# Fitting a nanobody to a universal stress protein

Charged groups give up favorable interactions with water when an interface buries them, so a binder must offer something in return. This site on a universal stress protein from Arthrobacter mixes acidic, basic and nonpolar side chains across strands, helices and loops. Every structure and binding effect described here is computed, and none is measured.

Target sequence: MNNDDGARRPLVLVGVDGSPHAHHALREARRFAGLLGCDIEVLTAWQYPLMVEPTAAYQWNPADDARELLQASVRDVFGSEEPTGVARTIQQGQAAHLLIEASRHAELLVVGCRGHGGFAGLLLGSVSSAVAAHAHCSVLITHIEHVS

Starting nanobody (VHH): QVQLQESGGGLVQAGGSLRLSCAASGRTSSILAMGWFRQAPGKEREFVAAITLLDGSTKYVDSVKGRFTISRDNSKNTVYLEMNSLKPEDTAVYYCGASNTDSWRRIGRGYLNYWGQGTQVTVSS

Backbone model:
């Protein structure tokens, strides 16, 4: 079977970091992909911490954490079965950069307004601000309306 | 930082069988799919078969369906391609590839993160 048939459906790209904002963004991505007839790609970025003690770095693999986070997020939003048209990507790098590059092949990029690193009092986190400025497709920034 | 090592290629008569292996080593934690591509002389590299590592889904190019089977070992670091009922048009260099995505659109277009060196398969008529 050739994979070309999947390339004809437009794509919704969504960044997931395990935060409540990212889970809400994934739910909205599911809703809009359904309305628009799109496939979904879920991207989780990971990096080693900037200040890592040598011994701690040898015992910790952030890629494993990212894989578990992505699997849990997809399961929570889509249920225990693998939904049709949902792909996963786990990549080392800065989340904003990876999402901006991946947006070249997406119809819509969905991100939460904040992630784990958001500052109190700011409307947008660093990732959502960067993708809004630099993405290569339309960007939907989602908000958790009730809690803000 | 991921190395892929193919093995199992060779010369076989039409109608015969071969089993290719691809072992991944290095930082394999982010690999979500592995697969096989082939390139005949003067042609573009083409998708043959792949398997996603989280749920084990498989896809094949139409010309090999029913003849080739892709599988993985329990560690998910080694994949196999069992090739039966081989035809002269299956002659090519077979490359193992690995991806940090299980997106079939990326895999099918050959946008993989890591490649092996290739192993020659020659099917004589």
């Amino acid at each position: 079977m050739n994979n070309d048939d999947g390339a004809r459906r437009p794509l919704v790209l969504v960044g997931v970091d395990g935060s409540p904002h990212a889970h809400h963004a994934l739910r909205e991505a599911r809703r809009f992909a359904g309305l628009l007839g799109c496939d979904i790609e879920v991207l989780t970025a990971w990096q080693y911490p900037l200040m890592v003690e040598p011994t701690a770095a040898y015992q910790w693999n952030p890629a494993d954490d990212a894989r578990e986070l992505l699997q849990a997020s997809v399961r929570d939003v889509f249920g225990s079965e693998e939904p049709t048209g949902v792909a996963r990507t786990i990549q080392q790098g800065q989340a904003a950069h990876l999402l901006i590059e991946a947006s070249r092949h997406a119809e819509l990029l969905v991100v939460g307004c904040r992630g784990h690193g958001g500052f109190a009092g700011l409307l947008l986190g660093s990732v959502s601000s960067a993708v809004a400025a630099h993405a290569h497709c339309s960007v939907l920034i989602t908000h958790i309306e009730h809690v803000s | 930082q991921v190395q892929l090592q193919e093995s199992g290629g060779g010369l076989v008569q039409a109608g015969g069988s071969l089993r290719l292996s691809c072992a991944a080593s290095g930082r394999t934690s982010s690999i979500l799919a592995m697969g096989w591509f082939r390139q005949a002389p003067g042609k573009e590299r083409e998708f043959v078969a792949a398997i996603t590592l989280l749920d084990g889904s498989t896809k094949y190019v139409d010309s090999v369906k029913g003849r080739f089977t892709i599988s993985r070992d329990n560690s998910k670091n080694t994949v196999y391609l069992e090739m039966n009922s081989l035809k002269p048009e299956d002659t090519a260099v077979y490359y193992c590839g690995a991806s940090n995505t299980d997106s079939w659109r990326r895999i099918g277009r050959g946008y993989l993160n890591y490649w092996g060196q290739g192993t020659q398969v020659t099917v004589s008529s």

Numbering runs sequentially along each chain rather than following an antibody scheme. All substitutions are in the nanobody, and each variant is made from and compared with the best design so far.

## 1. Positions 29 and 109

What happens with Ser29 to Gly in CDR1 and Arg109 to Lys in CDR3?

The pair is predicted to be harmless but offers no gain, so the starting design stays. Glycine loses serine's hydrogen bonds to target Asn61 and Asp64 while keeping the backbone bond to target Arg67. Lysine gives up a faint contact with target Asp4 and Ala7. The lost interactions appear dispensable.

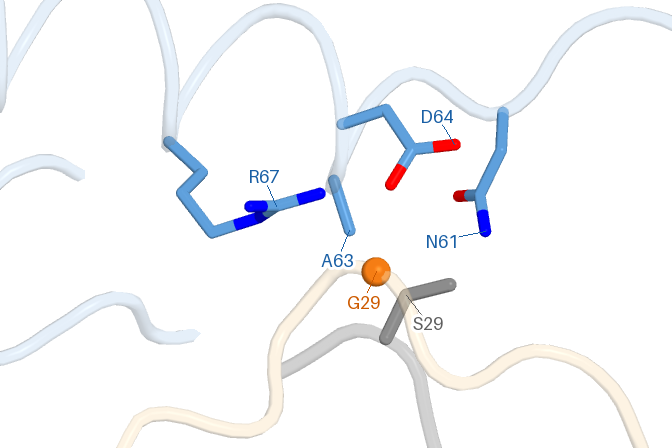
Ser29 to Gly near target Asn61, Asp64 and Arg67, with old side chains gray, new ones orange and target residues blue. Dashes in these pictures mark polar contacts in a single prediction; the text counts only contacts that most of the models share.

## 2. Position 102

How does Asp102 to Gln in CDR3 fare?

It is predicted to impair binding severely and is discarded. Aspartate lies against target Arg88, forming a salt bridge with its side chain and hydrogen bonds with its backbone. Glutamine is longer and neutral, and either difference could explain why the variant has no reliably modelled complex.

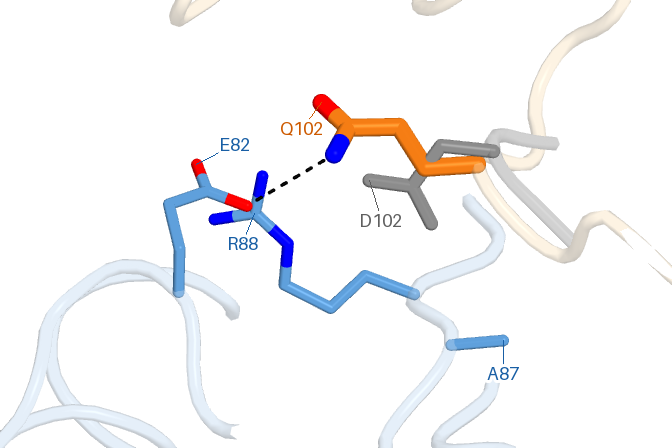
Asp102 to Gln near target Glu82, Ala87 and Arg88.

## 3. Positions 100 and 102

What about Asn100 to Met with Asp102 to Trp, both in CDR3?

The calculation strongly disfavors them, and neither is kept. The original residues pair backbone to backbone with target Ile90 and Arg88, respectively, whereas the variant cannot be placed with confidence. Tryptophan's bulk and lack of charge are plausible causes, though methionine's share is unknown.

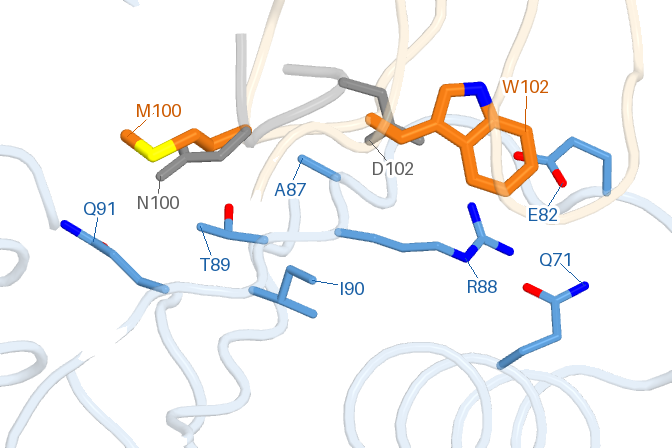
Asn100 to Met and Asp102 to Trp near target Arg88, Thr89 and Ile90.

## 4. Position 54

What does Leu54 to Tyr do in CDR2?

It is predicted to improve binding, making this the best design so far. Leucine rests against target Gln71 and Arg88; tyrosine also reaches target Glu82. A broad ring with a polar tip may suit these long polar side chains. The nanobody also shifts, bringing its Arg106 against target Glu41 and its Arg109 against target His105, so the benefit may not be wholly local.

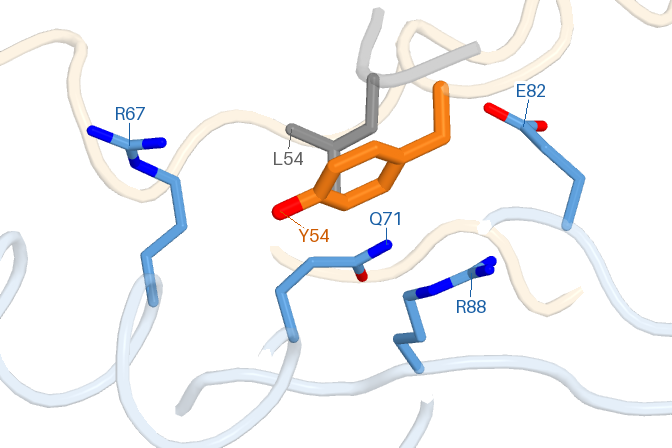
Leu54 to Tyr near target Arg67, Gln71, Glu82 and Arg88.

## 5. Position 54

How does Tyr54 to Pro compare?

Proline is computed to be unfavorable, so tyrosine stays. The small ring loses target Gln71 and only grazes target Glu82 and Arg88. It probably lacks the reach to cover this patch and may also constrain the loop.

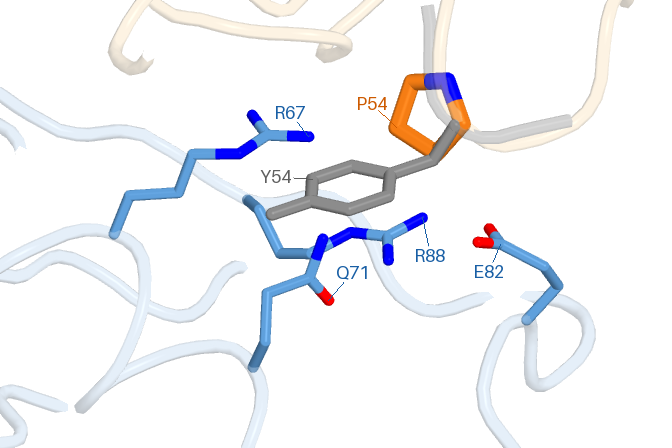
Tyr54 to Pro near target Arg67, Gln71, Glu82 and Arg88.

## 6. Positions 29 and 101

What follows from Ser29 to Arg in CDR1 with Thr101 to Pro in CDR3?

The combination is predicted to be very harmful and is dropped. Serine hydrogen-bonds to target Asn61 and Asp64, and threonine to target Thr89 and the Arg88 backbone. No dependable binding geometry emerges afterward. Proline removes a hydroxyl and a backbone NH, while arginine could crowd the target helix, so either may be responsible.

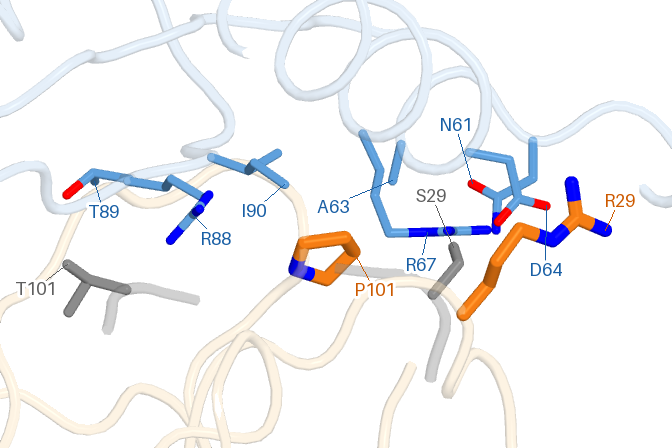
Ser29 to Arg and Thr101 to Pro, overlaid on the earlier design's pose, near target Asp64, Arg88 and Thr89.

## 7. Positions 30 and 32

How does CDR1 respond to Ser30 to Val and Leu32 to Gln?

Binding is predicted to suffer greatly, and both are discarded. Serine skims target Ala63 and Ile90, while leucine nestles against target Arg88 and Ile90. The new complex is too uncertain to interpret, but a polar amide may suit leucine's nonpolar contact poorly, or branched valine may not fit.

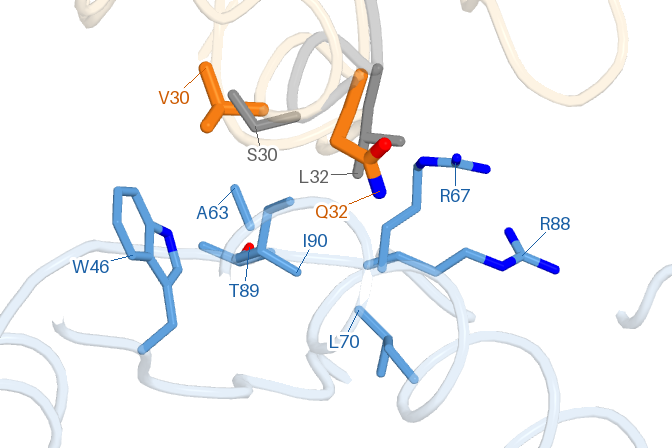
Ser30 to Val and Leu32 to Gln near target Ala63, Arg88 and Ile90.

## 8. Position 102

What is the effect of Asp102 to Asn?

It is strongly disfavored by the calculation, so aspartate stays. Asparagine preserves the hydrogen bonds to the target Arg88 backbone but loses the salt bridge and close packing. Nanobody Tyr54 also loses contact with target Gln71 and Arg88. Because asparagine nearly matches aspartate in shape, the negative charge appears decisive, consistent with the glutamine and tryptophan variants.

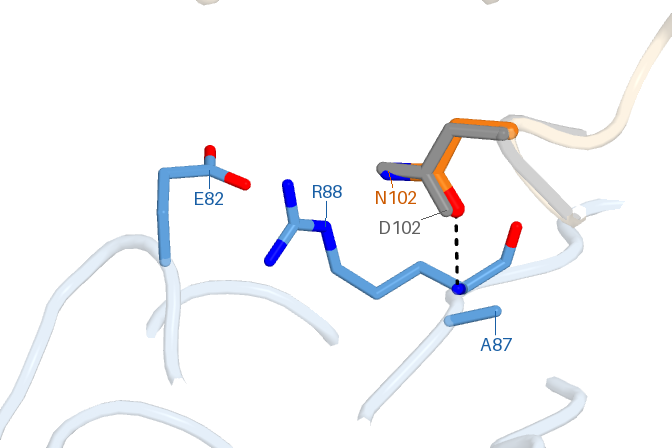
Asp102 to Asn near target Glu82, Ala87 and Arg88.

## 9. Position 100

Where does Asn100 to Arg lead?

Arginine is predicted to be helpful and enters the best design so far. It gives up asparagine's side-chain hydrogen bond to target Ile90 but retains the backbone pairing and packing there. It also reaches target Ala63, against which nanobody Ser30 now settles. No salt bridge appears, suggesting that its length matters more than its charge.

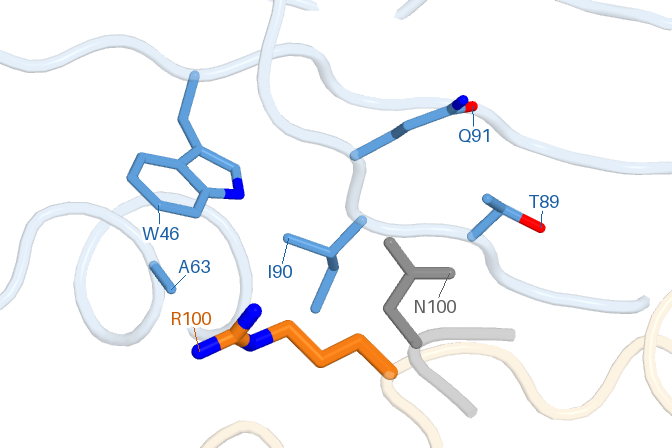
Asn100 to Arg near target Trp46, Ala63 and Ile90.

## 10. Position 27

What comes of Arg27 to Thr in CDR1?

Predicted binding is essentially unchanged, and arginine is retained. Threonine still touches target Asn61 but loses the hydrogen bonds to the backbone of target Tyr58 and Trp60. New bonds from nanobody Gln1 to target Asn61 and from nanobody Ser30 to target Asp64 may compensate.

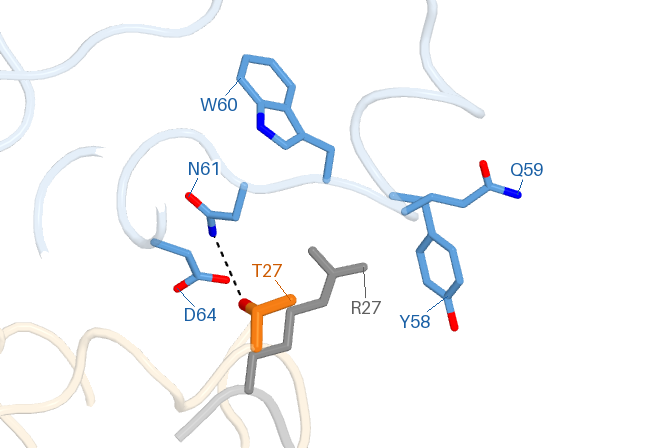
Arg27 to Thr near target Tyr58, Trp60 and Asn61.

## 11. Position 108

How does Gly108 to Pro affect the design?

This CDR3 substitution is computed to be neutral and is not adopted. Neither residue makes lasting contact with the target, and the loop seems to accept proline's rigidity. Nanobody Arg27 loses its bond to the target Trp60 backbone at no evident cost.

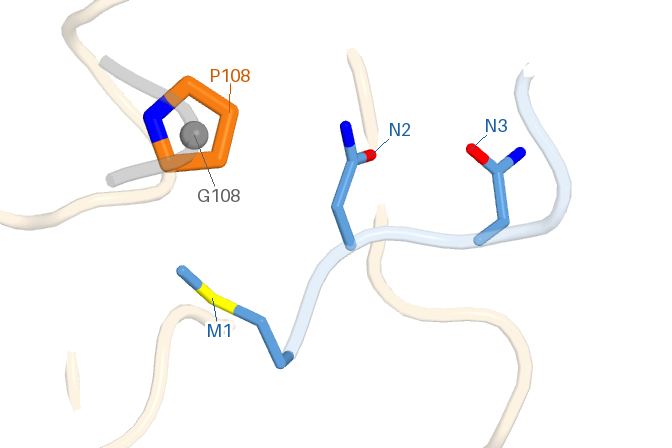
Gly108 to Pro near target Met1, Asn2 and Asn3.

## 12. Position 101

What happens with Thr101 to Val?

Valine is computed to be highly unfavorable, so threonine stays. Threonine lies against target Thr89 and hydrogen-bonds to it and to the Arg88 backbone. Valine swaps the hydroxyl for a similarly sized methyl, and no trustworthy complex results. The hydroxyl therefore seems critical, which also fits the earlier proline variant.

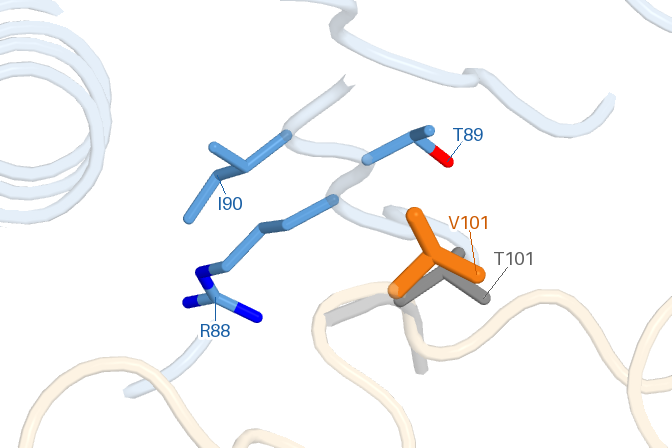
Thr101 to Val, overlaid on the earlier design's pose, near target Arg88, Thr89 and Ile90.

## 13. Positions 54 and 108

How do Tyr54 to Leu and Gly108 to Thr fare together?

They are predicted to impair binding sharply and are dropped. Tyrosine by now hydrogen-bonds to target Arg67 besides covering Gln71, Glu82 and Arg88, while glycine has no persistent partner. The variant's placement is unreliable. Losing tyrosine probably contributes, but the starting design accommodated leucine, so these contacts do not fully explain the drop.

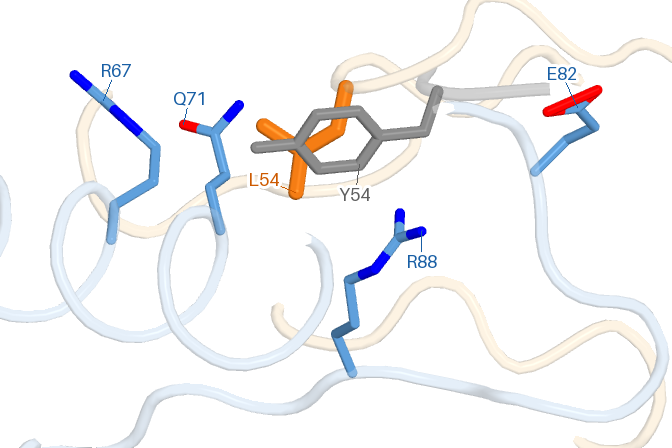
Tyr54 to Leu near target Arg67, Gln71, Glu82 and Arg88.

## 14. Position 109

What does Arg109 to Ser do?

Serine is predicted to be harmless, though no better, and arginine remains. The short side chain loses contact with target His105, suggesting that this interaction contributes little.

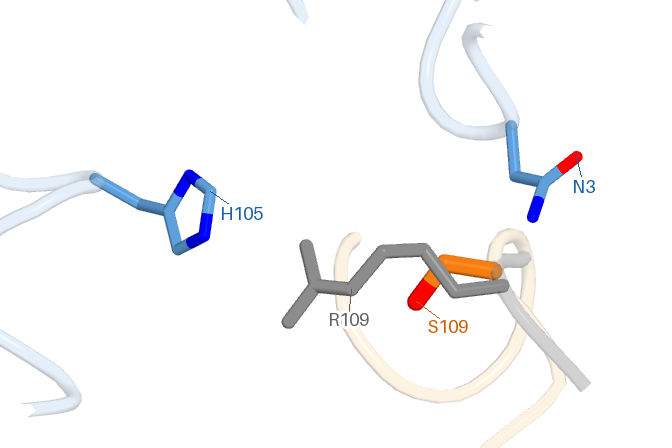
Arg109 to Ser near target Asn3 and His105.

## 15. Positions 30 and 106

What results from Ser30 to Thr with Arg106 to Glu in CDR3?

The calculation heavily disfavors the pair, and neither is kept. Serine sits against target Ala63; arginine forms a salt bridge with target Glu41 and a hydrogen bond with target Thr89. The variant yields no credible arrangement. Repulsion between glutamates is a likely cause, although threonine's added methyl could contribute.

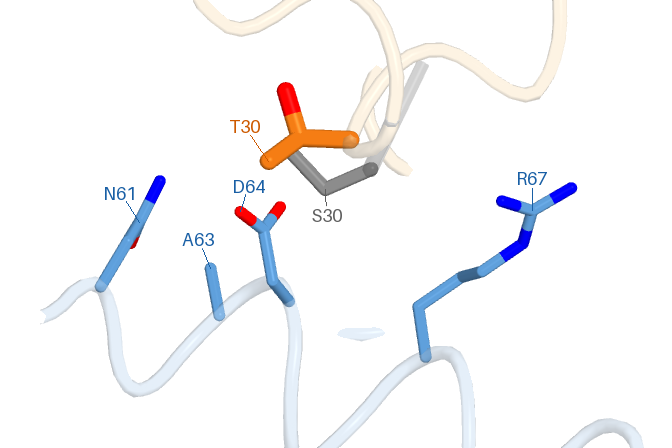
Ser30 to Thr, overlaid on the earlier design's pose, near target Ala63, Asp64 and Arg67.

## 16. Positions 30 and 106

And Ser30 to Tyr with Arg106 to Lys?

These are predicted to be very harmful, leaving the best design so far unchanged. The modelled interface again becomes uncertain. Lysine keeps the charge but may not bridge target Glu41 and Thr89 as arginine does, and tyrosine may be too large beside target Ala63. Neither substitution is tested alone.

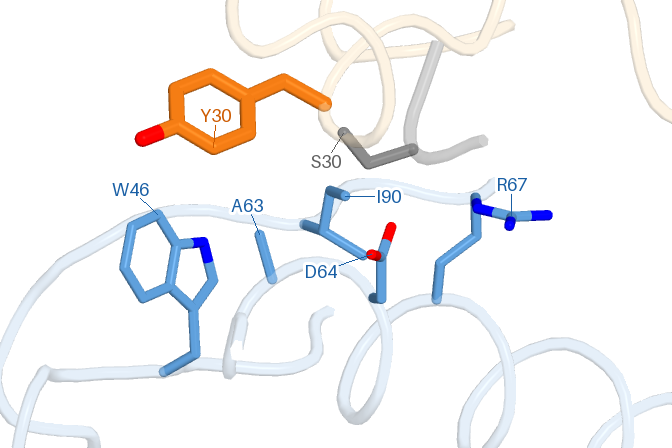
Ser30 to Tyr near target Trp46, Ala63, Asp64 and Ile90.

## 17. Positions 55 and 100

What is the outcome of Asp55 to Ser in CDR2 with Arg100 to Tyr?

Together they are favored by the calculation and are carried forward. Aspartate lies against target Glu82, whereas serine only brushes it, possibly relieving repulsion. Tyrosine keeps the backbone pairing and packing with target Ile90 but loses target Ala63. Nanobody Ser30 gains hydrogen bonds to target Asp64 and the backbone of Ala63 and Asp64. The benefit cannot be assigned to either substitution alone.

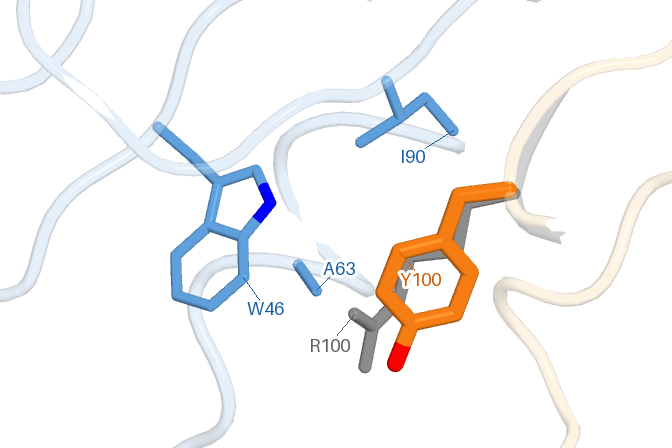
Arg100 to Tyr near target Trp46, Ala63 and Ile90.

## What the target asks of a binder

The best design overall carries Leu54 to Tyr, Asp55 to Ser and Asn100 to Tyr. It has a confidently modelled interface and is predicted to bind far better than the starting nanobody.

Final sequence: QVQLQESGGGLVQAGGSLRLSCAASGRTSSILAMGWFRQAPGKEREFVAAITLYSGSTKYVDSVKGRFTISRDNSKNTVYLEMNSLKPEDTAVYYCGASYTDSWRRIGRGYLNYWGQGTQVTVSS

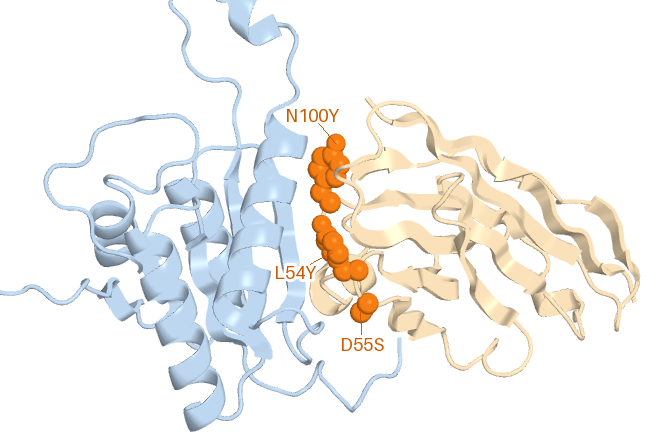
The final complex, with the target pale blue, the nanobody pale orange and side chains that differ from the start as orange spheres.

The predictions favor a CDR3 that pairs with the target strand from Arg88 to Ile90, offering a hydroxyl at nanobody position 101, a carboxylate at 102 and a long or aromatic side chain at 100. Nanobody Arg105 and Arg106 add salt bridges to target Asp39 and Glu41, though neither is tested in isolation.

In CDR2, the calculations prefer tyrosine at 54, beside target Arg67, Gln71 and Arg88, and perhaps a neutral residue at 55. In CDR1, small Ser30 and nonpolar Leu32 look worth keeping, on evidence from paired substitutions only. Nanobody positions 27, 29, 108 and 109 accept some change without predicted gain.

The clearest things to avoid, according to the predictions, are neutralizing nanobody Asp102, removing the Thr101 hydroxyl and shrinking Tyr54. Placing an acid opposite target Glu41 or Glu82 also looks risky.